# A nanobody against a clostridial acetyltransferase

Let's begin with the surface that our binder covers: a patch of aromatic side chains, bordered by a helix, a serine-bearing loop and several charged residues. It belongs to the [ribosomal protein bS18]-alanine N-acetyltransferase of Clostridium.

Here is the target: MNVHVSIMDENDIDDVLEISNLSFSSPWSRLSYEQELNNTLAKYFVAKIDNKVVGFIGTWIIVDESHITNVAVHPNYRKLGIGSKLIESMLSYCNEKNCTAYTLEVRESNKAAISVYEKHGFIIDGIRKEYYQDNKENALLMWLRIN

And here is the starting nanobody: QVQLVESGGGLVQAGGSLRLSCAASGRFIFLYTLGWYRQAPGKQRELVAAINKFGIPDYGDFVKGRFTISRGNAKNTVYLQMNSLSVEDTAVYYCAATNSFGPDANPASEGFWDYWGQGTQVTVSS

Predicted structure:
């Protein structure tokens, strides 16, 4: 099974919307992802198997900080290392653009995602109380800093 | 750095209208969600309205169509049009901003917001 990570383009939007609708309780619209592709500060990556998008990650690069906006892997393709490949590709790109810090929010209950982020060097650095709309769950604020 | 400066507060008769403005400054303010909270004496702060970078609004339950949030074309100003005001709307109104931005986020949580203005008083008299 060959996973290929590439920069997201408009041809990927249908697959990204499907994954987003399966992954988030209040998913972004098509227009939102179209605007992100035209945003010069935003960078989105897709993971593909047989030309089908099976996961994506997006970030905003603000000076030397990467602010990760969303990460999702299609439910049928989880536990295949796709999340790690997406993170690795985003980190490689942003580090080449002189990013020295990376941040994200993750559900406090999402032990699997937290474990993946910790393996990549992210550290829990705070809590946003009642951050998630659907169940008022806290978000853990995680940071990775590269010297 | 984000700085938020509210204006437009004051005294208004019940049933009246008032428009609040917030000038937001910052290098990348157009990526931020902007919003309004209020705090009545002895109460916790509560969401009035939020508007994200895509122009999509979110309102507190008590608003019930009486208030409208909007954002200027340059995305560095946010407005709150308040109609059909009642004494229960008397509060300090705060502008707020965050670059915390992703699906499922809850603007009604104070933990969502990174920056707060100093507030402007709205007083509704009977």
């Amino acid at each position: 099974m060959n996973v290929h990570v590439s920069i997201m383009d408009e041809n990927d939007i249908d697959d990204v919307l499907e994954i987003s609708n399966l992954s988030f309780s209040s998913p972004w619209s098509r227009l939102s992802y179209e605007q992100e592709l035209n945003n010069t500060l935003a960078k989105y990556f897709v993971a593909k198997i047989d030309n089908k998008v099976v996961g994506f990650i997006g970030t905003w690069i603000i000076v030397d900080e990467s602010h990760i906006t969303n990460v999702a892997v299609h439910p049928n393709y989880r536990k295949l290392g796709i999340g790690s490949k997406l993170i690795e590709s985003m980190l490689s790109y942003c580090n080449e653009k002189n990013c020295t810090a990376y941040t994200l929010e993750v559900r406090e209950s999402n032990k699997a995602a937290i474990s993946v982020y910790e393996k990549h060097g992210f550290i829990i650095d705070g809590i946003r109380k009642e951050y998630y709309q659907d169940n008022k769950e806290n978000a853990l604020l995680m940071w990775l800093r590269i010297n | 750095q984000v700085q938020l400066v509210e204006s437009g507060g004051g005294l208004v008769q019940a049933g009246g209208s008032l428009r609040l403005s917030c000038a937001a400054s910052g290098r990348f303010i157009f990526l931020y969600t902007l919003g309004w909270y209020r705090q009545a004496p002895g109460k916790q702060r509560e969401l009035v309205a939020a508007i994200n970078k895509f122009g999509i609004p979110d309102y507190g339950d008590f608003v019930k169509g009486r208030f409208t949030i909007s954002r200027g074309n340059a995305k560095n100003t946010v407005y709150l049009q308040m109609n059909s005001l009642s004494v229960e709307d008397t509060a300090v109104y705060y502008c707020a901003a965050t670059n915390s931005f992703g699906p499922d986020a809850n603007p009604a949580s104070e933990g969502f917001w990174d920056y707060w203005g100093q507030g402007t008083q709205v007083t509704v008299s009977s």

All the structures and outcomes come from computation, and none has been checked at the bench. Numbering runs sequentially along each chain, not by an antibody scheme. Each trial changes the running best, initially this starting nanobody.

## CDR1, CDR2 and their neighbours

Trial 1 is Phe30Ser, in CDR1, where the phenylalanine only grazes target Leu41. Following this change, the binder is predicted to bind more tightly, and we carry it forward. The serine makes no lasting contact, so the contacts don't explain the gain.

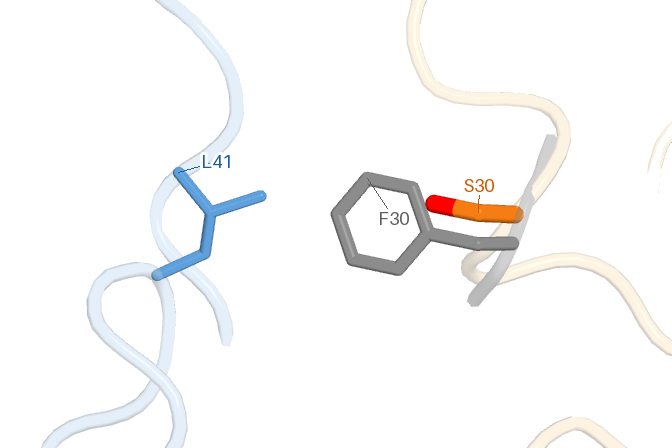
Phe30Ser beside target Leu41, with the old side chain gray, the new one orange and the target blue. Each close-up shows one of several predicted models, with close polar atoms joined by dashes; some don't hold up in repeat predictions, and the text doesn't count them.

Trial 2 combines Lys53His and Ala105Val. The lysine forms a salt bridge with target Glu36 and rests against Trp60, while the alanine, in CDR3, meets target Tyr131. Set against the running best, the variant's computed binding is far superior, and both changes stay. Histidine keeps Trp60 without the salt bridge, valine keeps Tyr131, and binder Phe101 gains target Thr69. Either new side chain may fit its aromatic partner better, but we can't assign the credit.

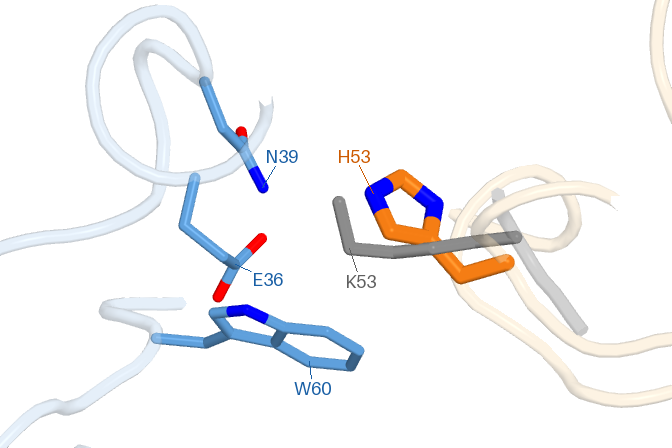
Lys53His with target Glu36, Asn39 and Trp60.

Trial 3 is Phe54Tyr. The phenylalanine lies against target Trp28, Ser32, Gln35 and Glu36. With tyrosine in place, we expect worse binding. It hydrogen-bonds to Glu36 and Asn39 but leaves Trp28 and Ser32, and binder Phe28, Leu31 and Phe101 lose some packing. The polar gains probably don't repay those losses.

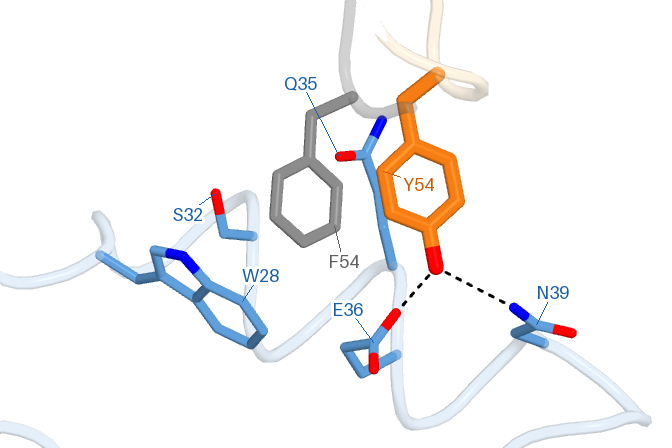
Phe54Tyr with target Trp28, Ser32, Gln35, Glu36 and Asn39.

Trial 4 is Asp58Asn, at a residue that just brushes target Gln133. When this enters the running best, predicted binding is essentially unchanged, so aspartate stays. The asparagine finds no stable partner, suggesting that this peripheral charge matters little.

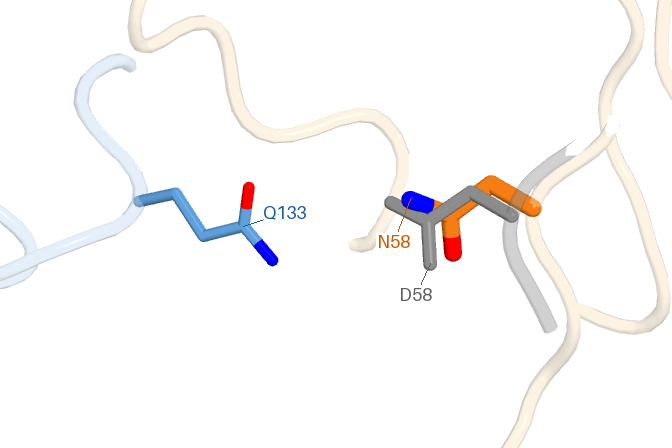
Asp58Asn near target Gln133.

## The middle of CDR3

Trial 5 is Pro103Phe. The proline nestles among target Phe24, Trp28 and Asn70. The variant is predicted to bind far worse. Phenylalanine keeps those neighbours and even reaches Tyr33, so lost contacts aren't the explanation. Perhaps the loop needs proline's compact ring and restricted backbone.

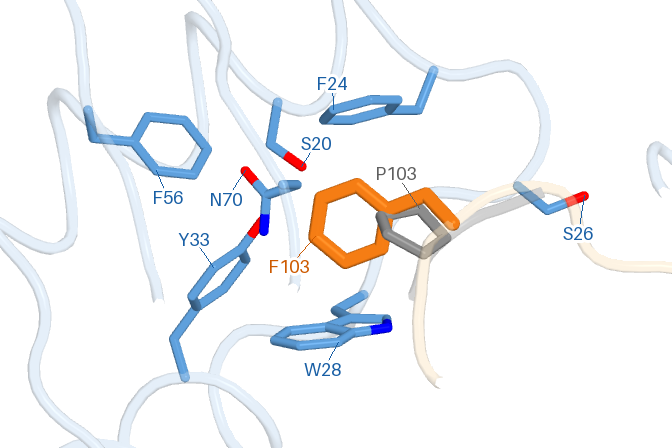
Pro103Phe among target Phe24, Trp28, Tyr33 and Asn70.

Trial 6 is Phe101Leu, replacing a ring that touches target Trp28, Trp60 and Thr69. After this change, the binder is expected to hold about as tightly as the running best, which stays as it is. Leucine retains Trp60 and Thr69 and gives up Trp28, so the aromatic ring seems dispensable.

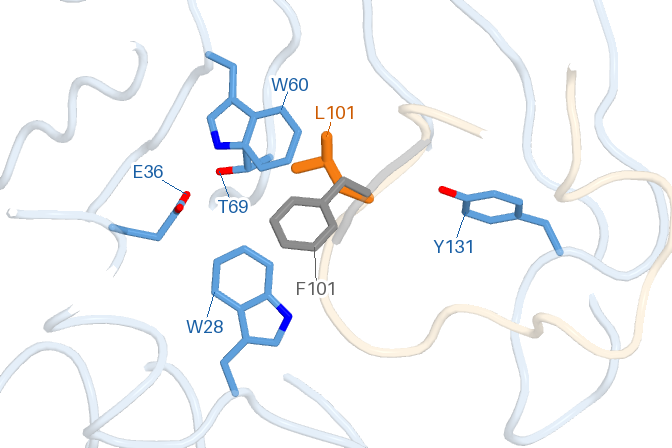
Phe101Leu with target Trp28, Trp60 and Thr69.

Trial 7, Pro103Lys, returns to the proline among target Phe24, Trp28 and Asn70. Compared with the running best, modelled binding is far inferior. Lysine keeps those contacts and hydrogen-bonds to Tyr33 and Asn70, while binder Phe101 trades target Trp28 for His67. Again the loop may miss proline's rigidity, and a charge may be costly in these aromatic surroundings.

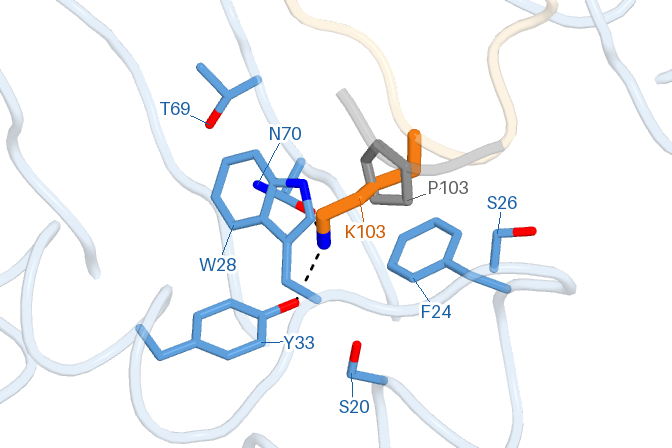
Pro103Lys among target Phe24, Trp28, Tyr33 and Asn70.

Trial 8 is Asp104Tyr. The aspartate forms a salt bridge with target Arg107 and hydrogen-bonds to Ser25's side chain and the backbones of Ser25 and Ser26. It also leans on Phe24 and Ser25 and pairs backbone to backbone with Gln133. With tyrosine there, we expect far worse binding. The ring meets target Phe24 and Tyr132, and neighbouring contacts shift, but the aspartate's whole polar network disappears, which is the likely cause.

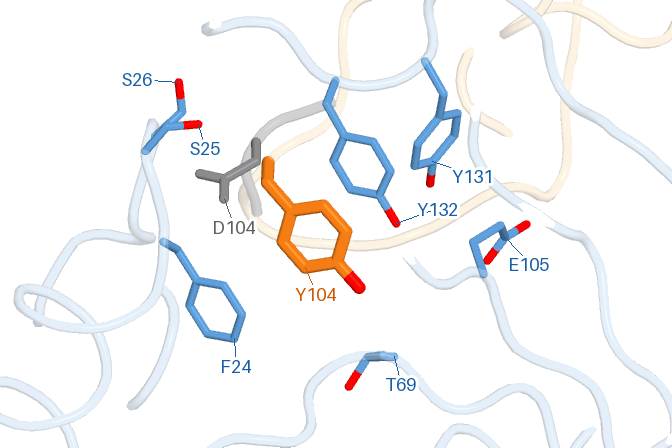
Asp104Tyr with target Phe24, Ser25, Ser26 and Tyr132.

Trial 9, Asp104Ser, alters that same link to target Arg107 and the serine loop. When it is introduced, predicted binding weakens. Serine preserves the hydrogen bonds to target Ser25, Ser26 and Gln133, but loses the packing and the salt bridge. Those hydrogen bonds plausibly cushion the loss of the charge.

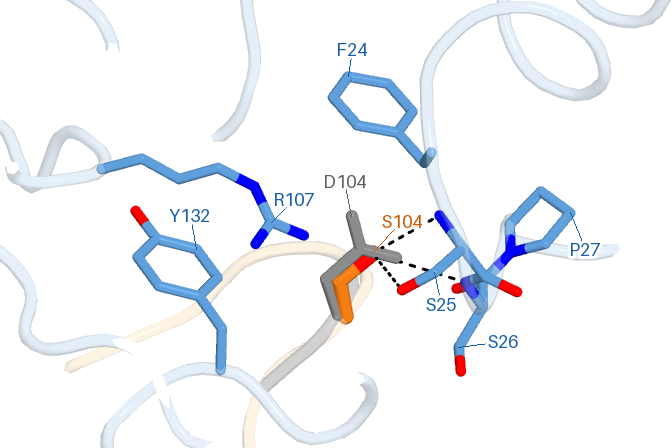
Asp104Ser with target Ser25, Ser26 and Arg107.

Trial 10 is Asp104Thr, again replacing the aspartate between target Arg107 and the serines. This variant is computed to bind far worse. Only a hydrogen bond to the backbone of target Ser25 survives. Threonine has a hydroxyl just as serine does, but its branched shape may keep it from settling against the loop.

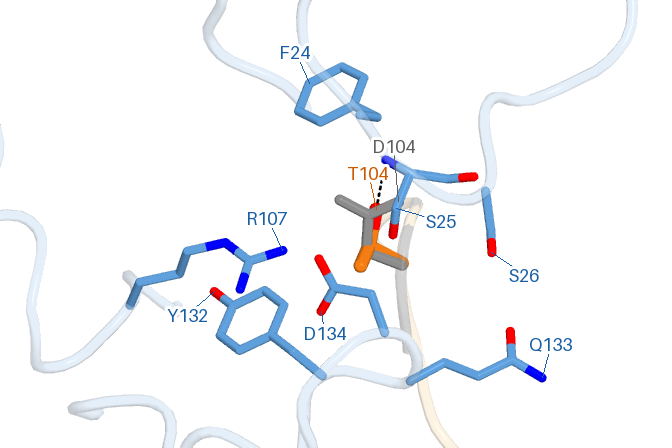
Asp104Thr with target Ser25, Ser26, Arg107 and Gln133.

Trial 11 pairs Ser100Trp with Pro103Asn. The serine hydrogen-bonds to target Glu105 and Tyr131, and the proline touches Phe24, Trp28 and Asn70. Following both changes, the binder is predicted to bind much less tightly. Tryptophan rests against the serine's partners without those hydrogen bonds. Asparagine touches target Phe24, Pro27 and Trp28 and bonds to Asn70 and the Trp28 backbone. Losing either the hydroxyl or the proline ring could be responsible.

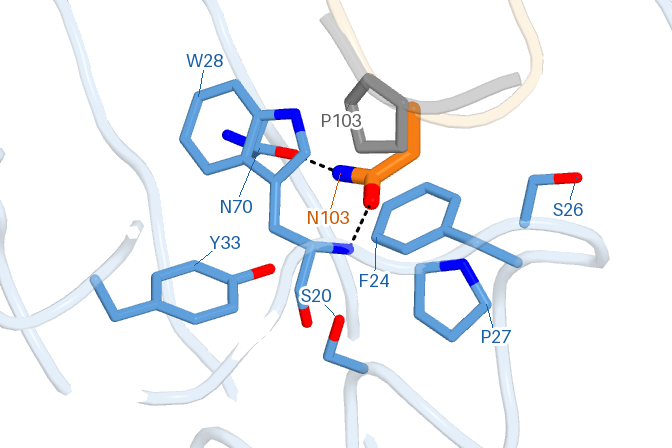
Pro103Asn among target Phe24, Pro27, Trp28 and Asn70.

Trial 12 is Phe101Ala, at the ring that meets target Trp28, Trp60 and Thr69. Against the running best, its computed binding is superior, and we carry it forward. Alanine touches only Trp60, so added contacts can't explain this. Since leucine makes little difference, perhaps it takes a much smaller side chain to let the loop settle.

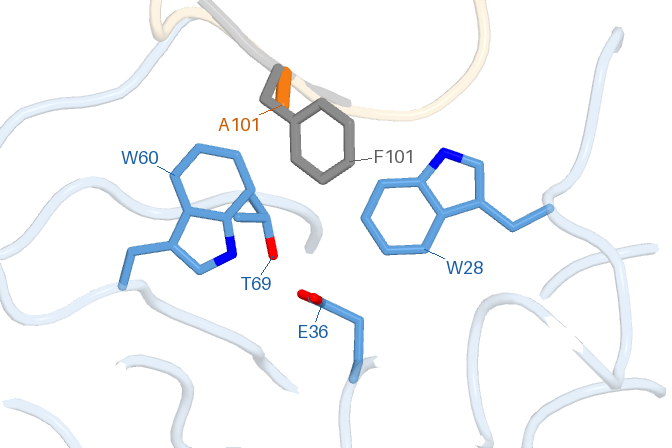
Phe101Ala with target Trp28, Trp60 and Thr69.

## Along CDR3 and beside the target helix

Trial 13 is Trp113Asp. The tryptophan makes only glancing contact with target Arg128. With aspartate in place, expected binding is far worse. The variant can't be placed reliably on the target, so we have no new contacts to read. The tryptophan may support the shape of CDR3 itself.

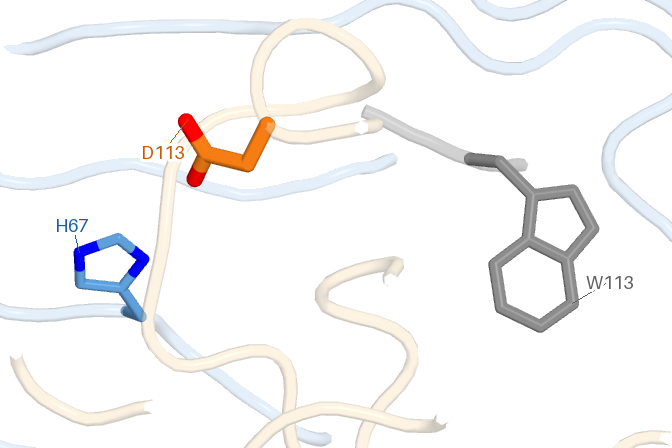
Trp113Asp, laid onto the earlier design's pose, near target His67.

Trial 14 is Ser100Ile, at the hydroxyl that bonds to target Glu105 and Tyr131. When isoleucine enters the running best, modelled binding is weakened. It lies against target Trp60 instead, and binder Asn99 gains a hydrogen bond to target His67. Like tryptophan earlier, it forfeits the serine's hydrogen bonds, which probably accounts for the cost.

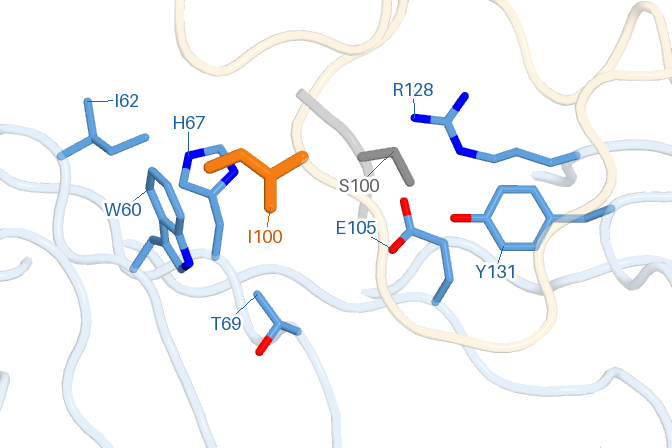
Ser100Ile with target Trp60, His67, Glu105 and Tyr131.

Trial 15 is Phe54Tyr again, now alongside binder Ala101. The phenylalanine still touches target Trp28, Ser32, Gln35 and Glu36. The variant is predicted to bind worse. Tyrosine hydrogen-bonds to Glu36 and the backbones of Gln35 and Glu36, but once more leaves Trp28 and Ser32. Seeing this in both backgrounds suggests that the packing is worth more than the added bonds.

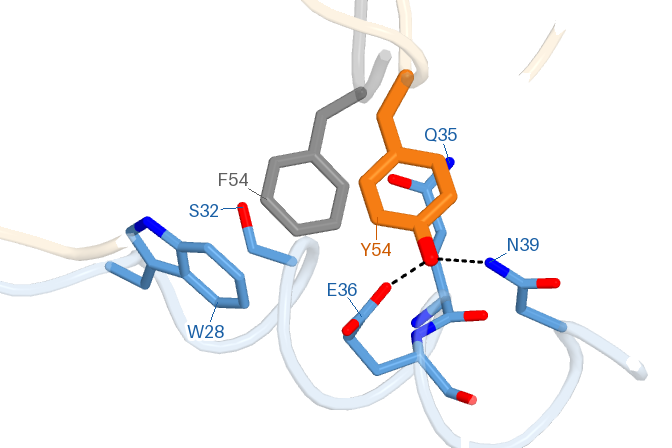
Phe54Tyr with target Trp28, Ser32, Gln35 and Glu36.

Trial 16 is Gly111Ala, where the binder's backbone hydrogen-bonds to target Arg128. After this change, we expect binding about as tight as before, so glycine stays. Alanine keeps the bond and nudges against target Arg128 and Lys129. Meanwhile binder Ser100 swaps a hydrogen bond from target Tyr131 to Arg128, and binder Phe112 loses its backbone bond to Arg128. The gains and losses may simply cancel.

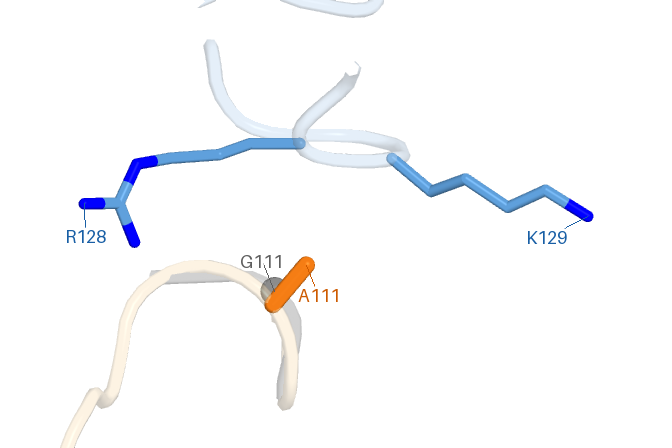
Gly111Ala beside target Arg128 and Lys129.

Trial 17 is Gly102Leu. The glycine only skims target Trp28 and Thr69. Set against the running best, the variant's predicted binding is far inferior. Leucine reaches target Thr69 and Glu105, but binder Asn106 loses its packing against target Tyr131, and binder Phe112 its bond to target Arg128. The loop likely needs glycine's small size or backbone freedom here.

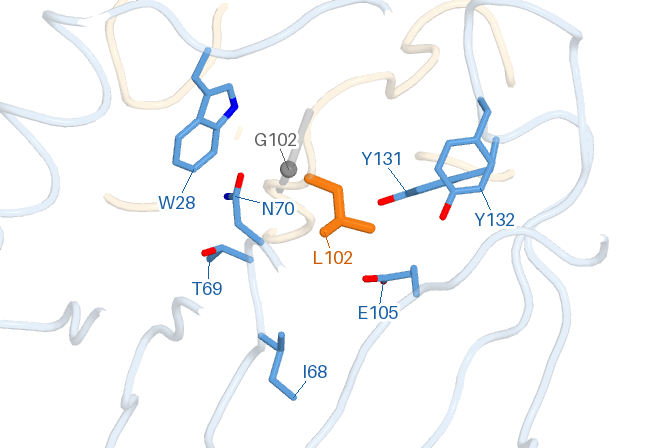
Gly102Leu with target Trp28, Thr69, Glu105 and Tyr131.

## The whole interface

The overall best comes from trial 12. It carries Phe30Ser, Lys53His, Phe101Ala and Ala105Val, and is predicted to bind far better than the start, with a confidently modelled interface.

Here is its sequence: QVQLVESGGGLVQAGGSLRLSCAASGRFISLYTLGWYRQAPGKQRELVAAINHFGIPDYGDFVKGRFTISRGNAKNTVYLQMNSLSVEDTAVYYCAATNSAGPDVNPASEGFWDYWGQGTQVTVSS

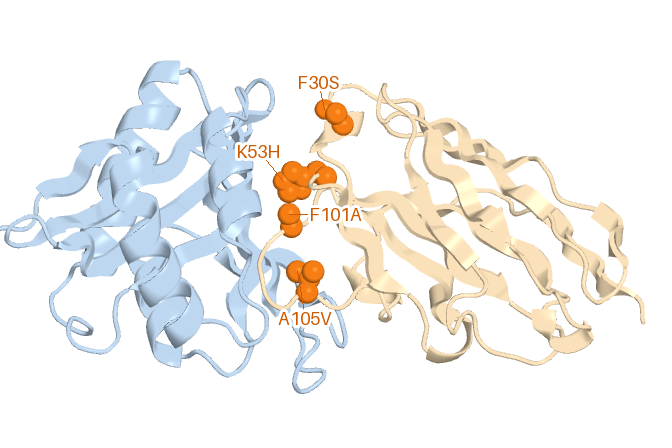
The final complex, with the target pale blue, the binder pale orange and side chains that differ from the start as orange spheres.

So what does this target want? In CDR3, the predictions favor a run of compact residues: a small hydroxyl at 100 for target Glu105 and Tyr131, alanine at 101, glycine at 102, proline at 103 against the aromatic patch, and aspartate at 104 for target Arg107 and the serine loop. They also favor phenylalanine at 54, serine over phenylalanine at 30, and histidine at 53 together with valine at 105.

Around these, binder Phe28 and Leu31 cover target Leu41 and Ile62, while binder Asn106, Ser109, Gly111, Phe112 and Asp114 line the target loop from Arg128 to Gln133. Of that group, only position 111 is varied, and it tolerates alanine.

The predictions argue against bulky hydrophobic residues at 100 and 102, replacing binder Pro103 or Asp104, trading packing for hydrogen bonds at 54, and putting aspartate at 113. As binder Gly102 and Trp113 suggest, a residue can matter greatly even when it hardly meets the target.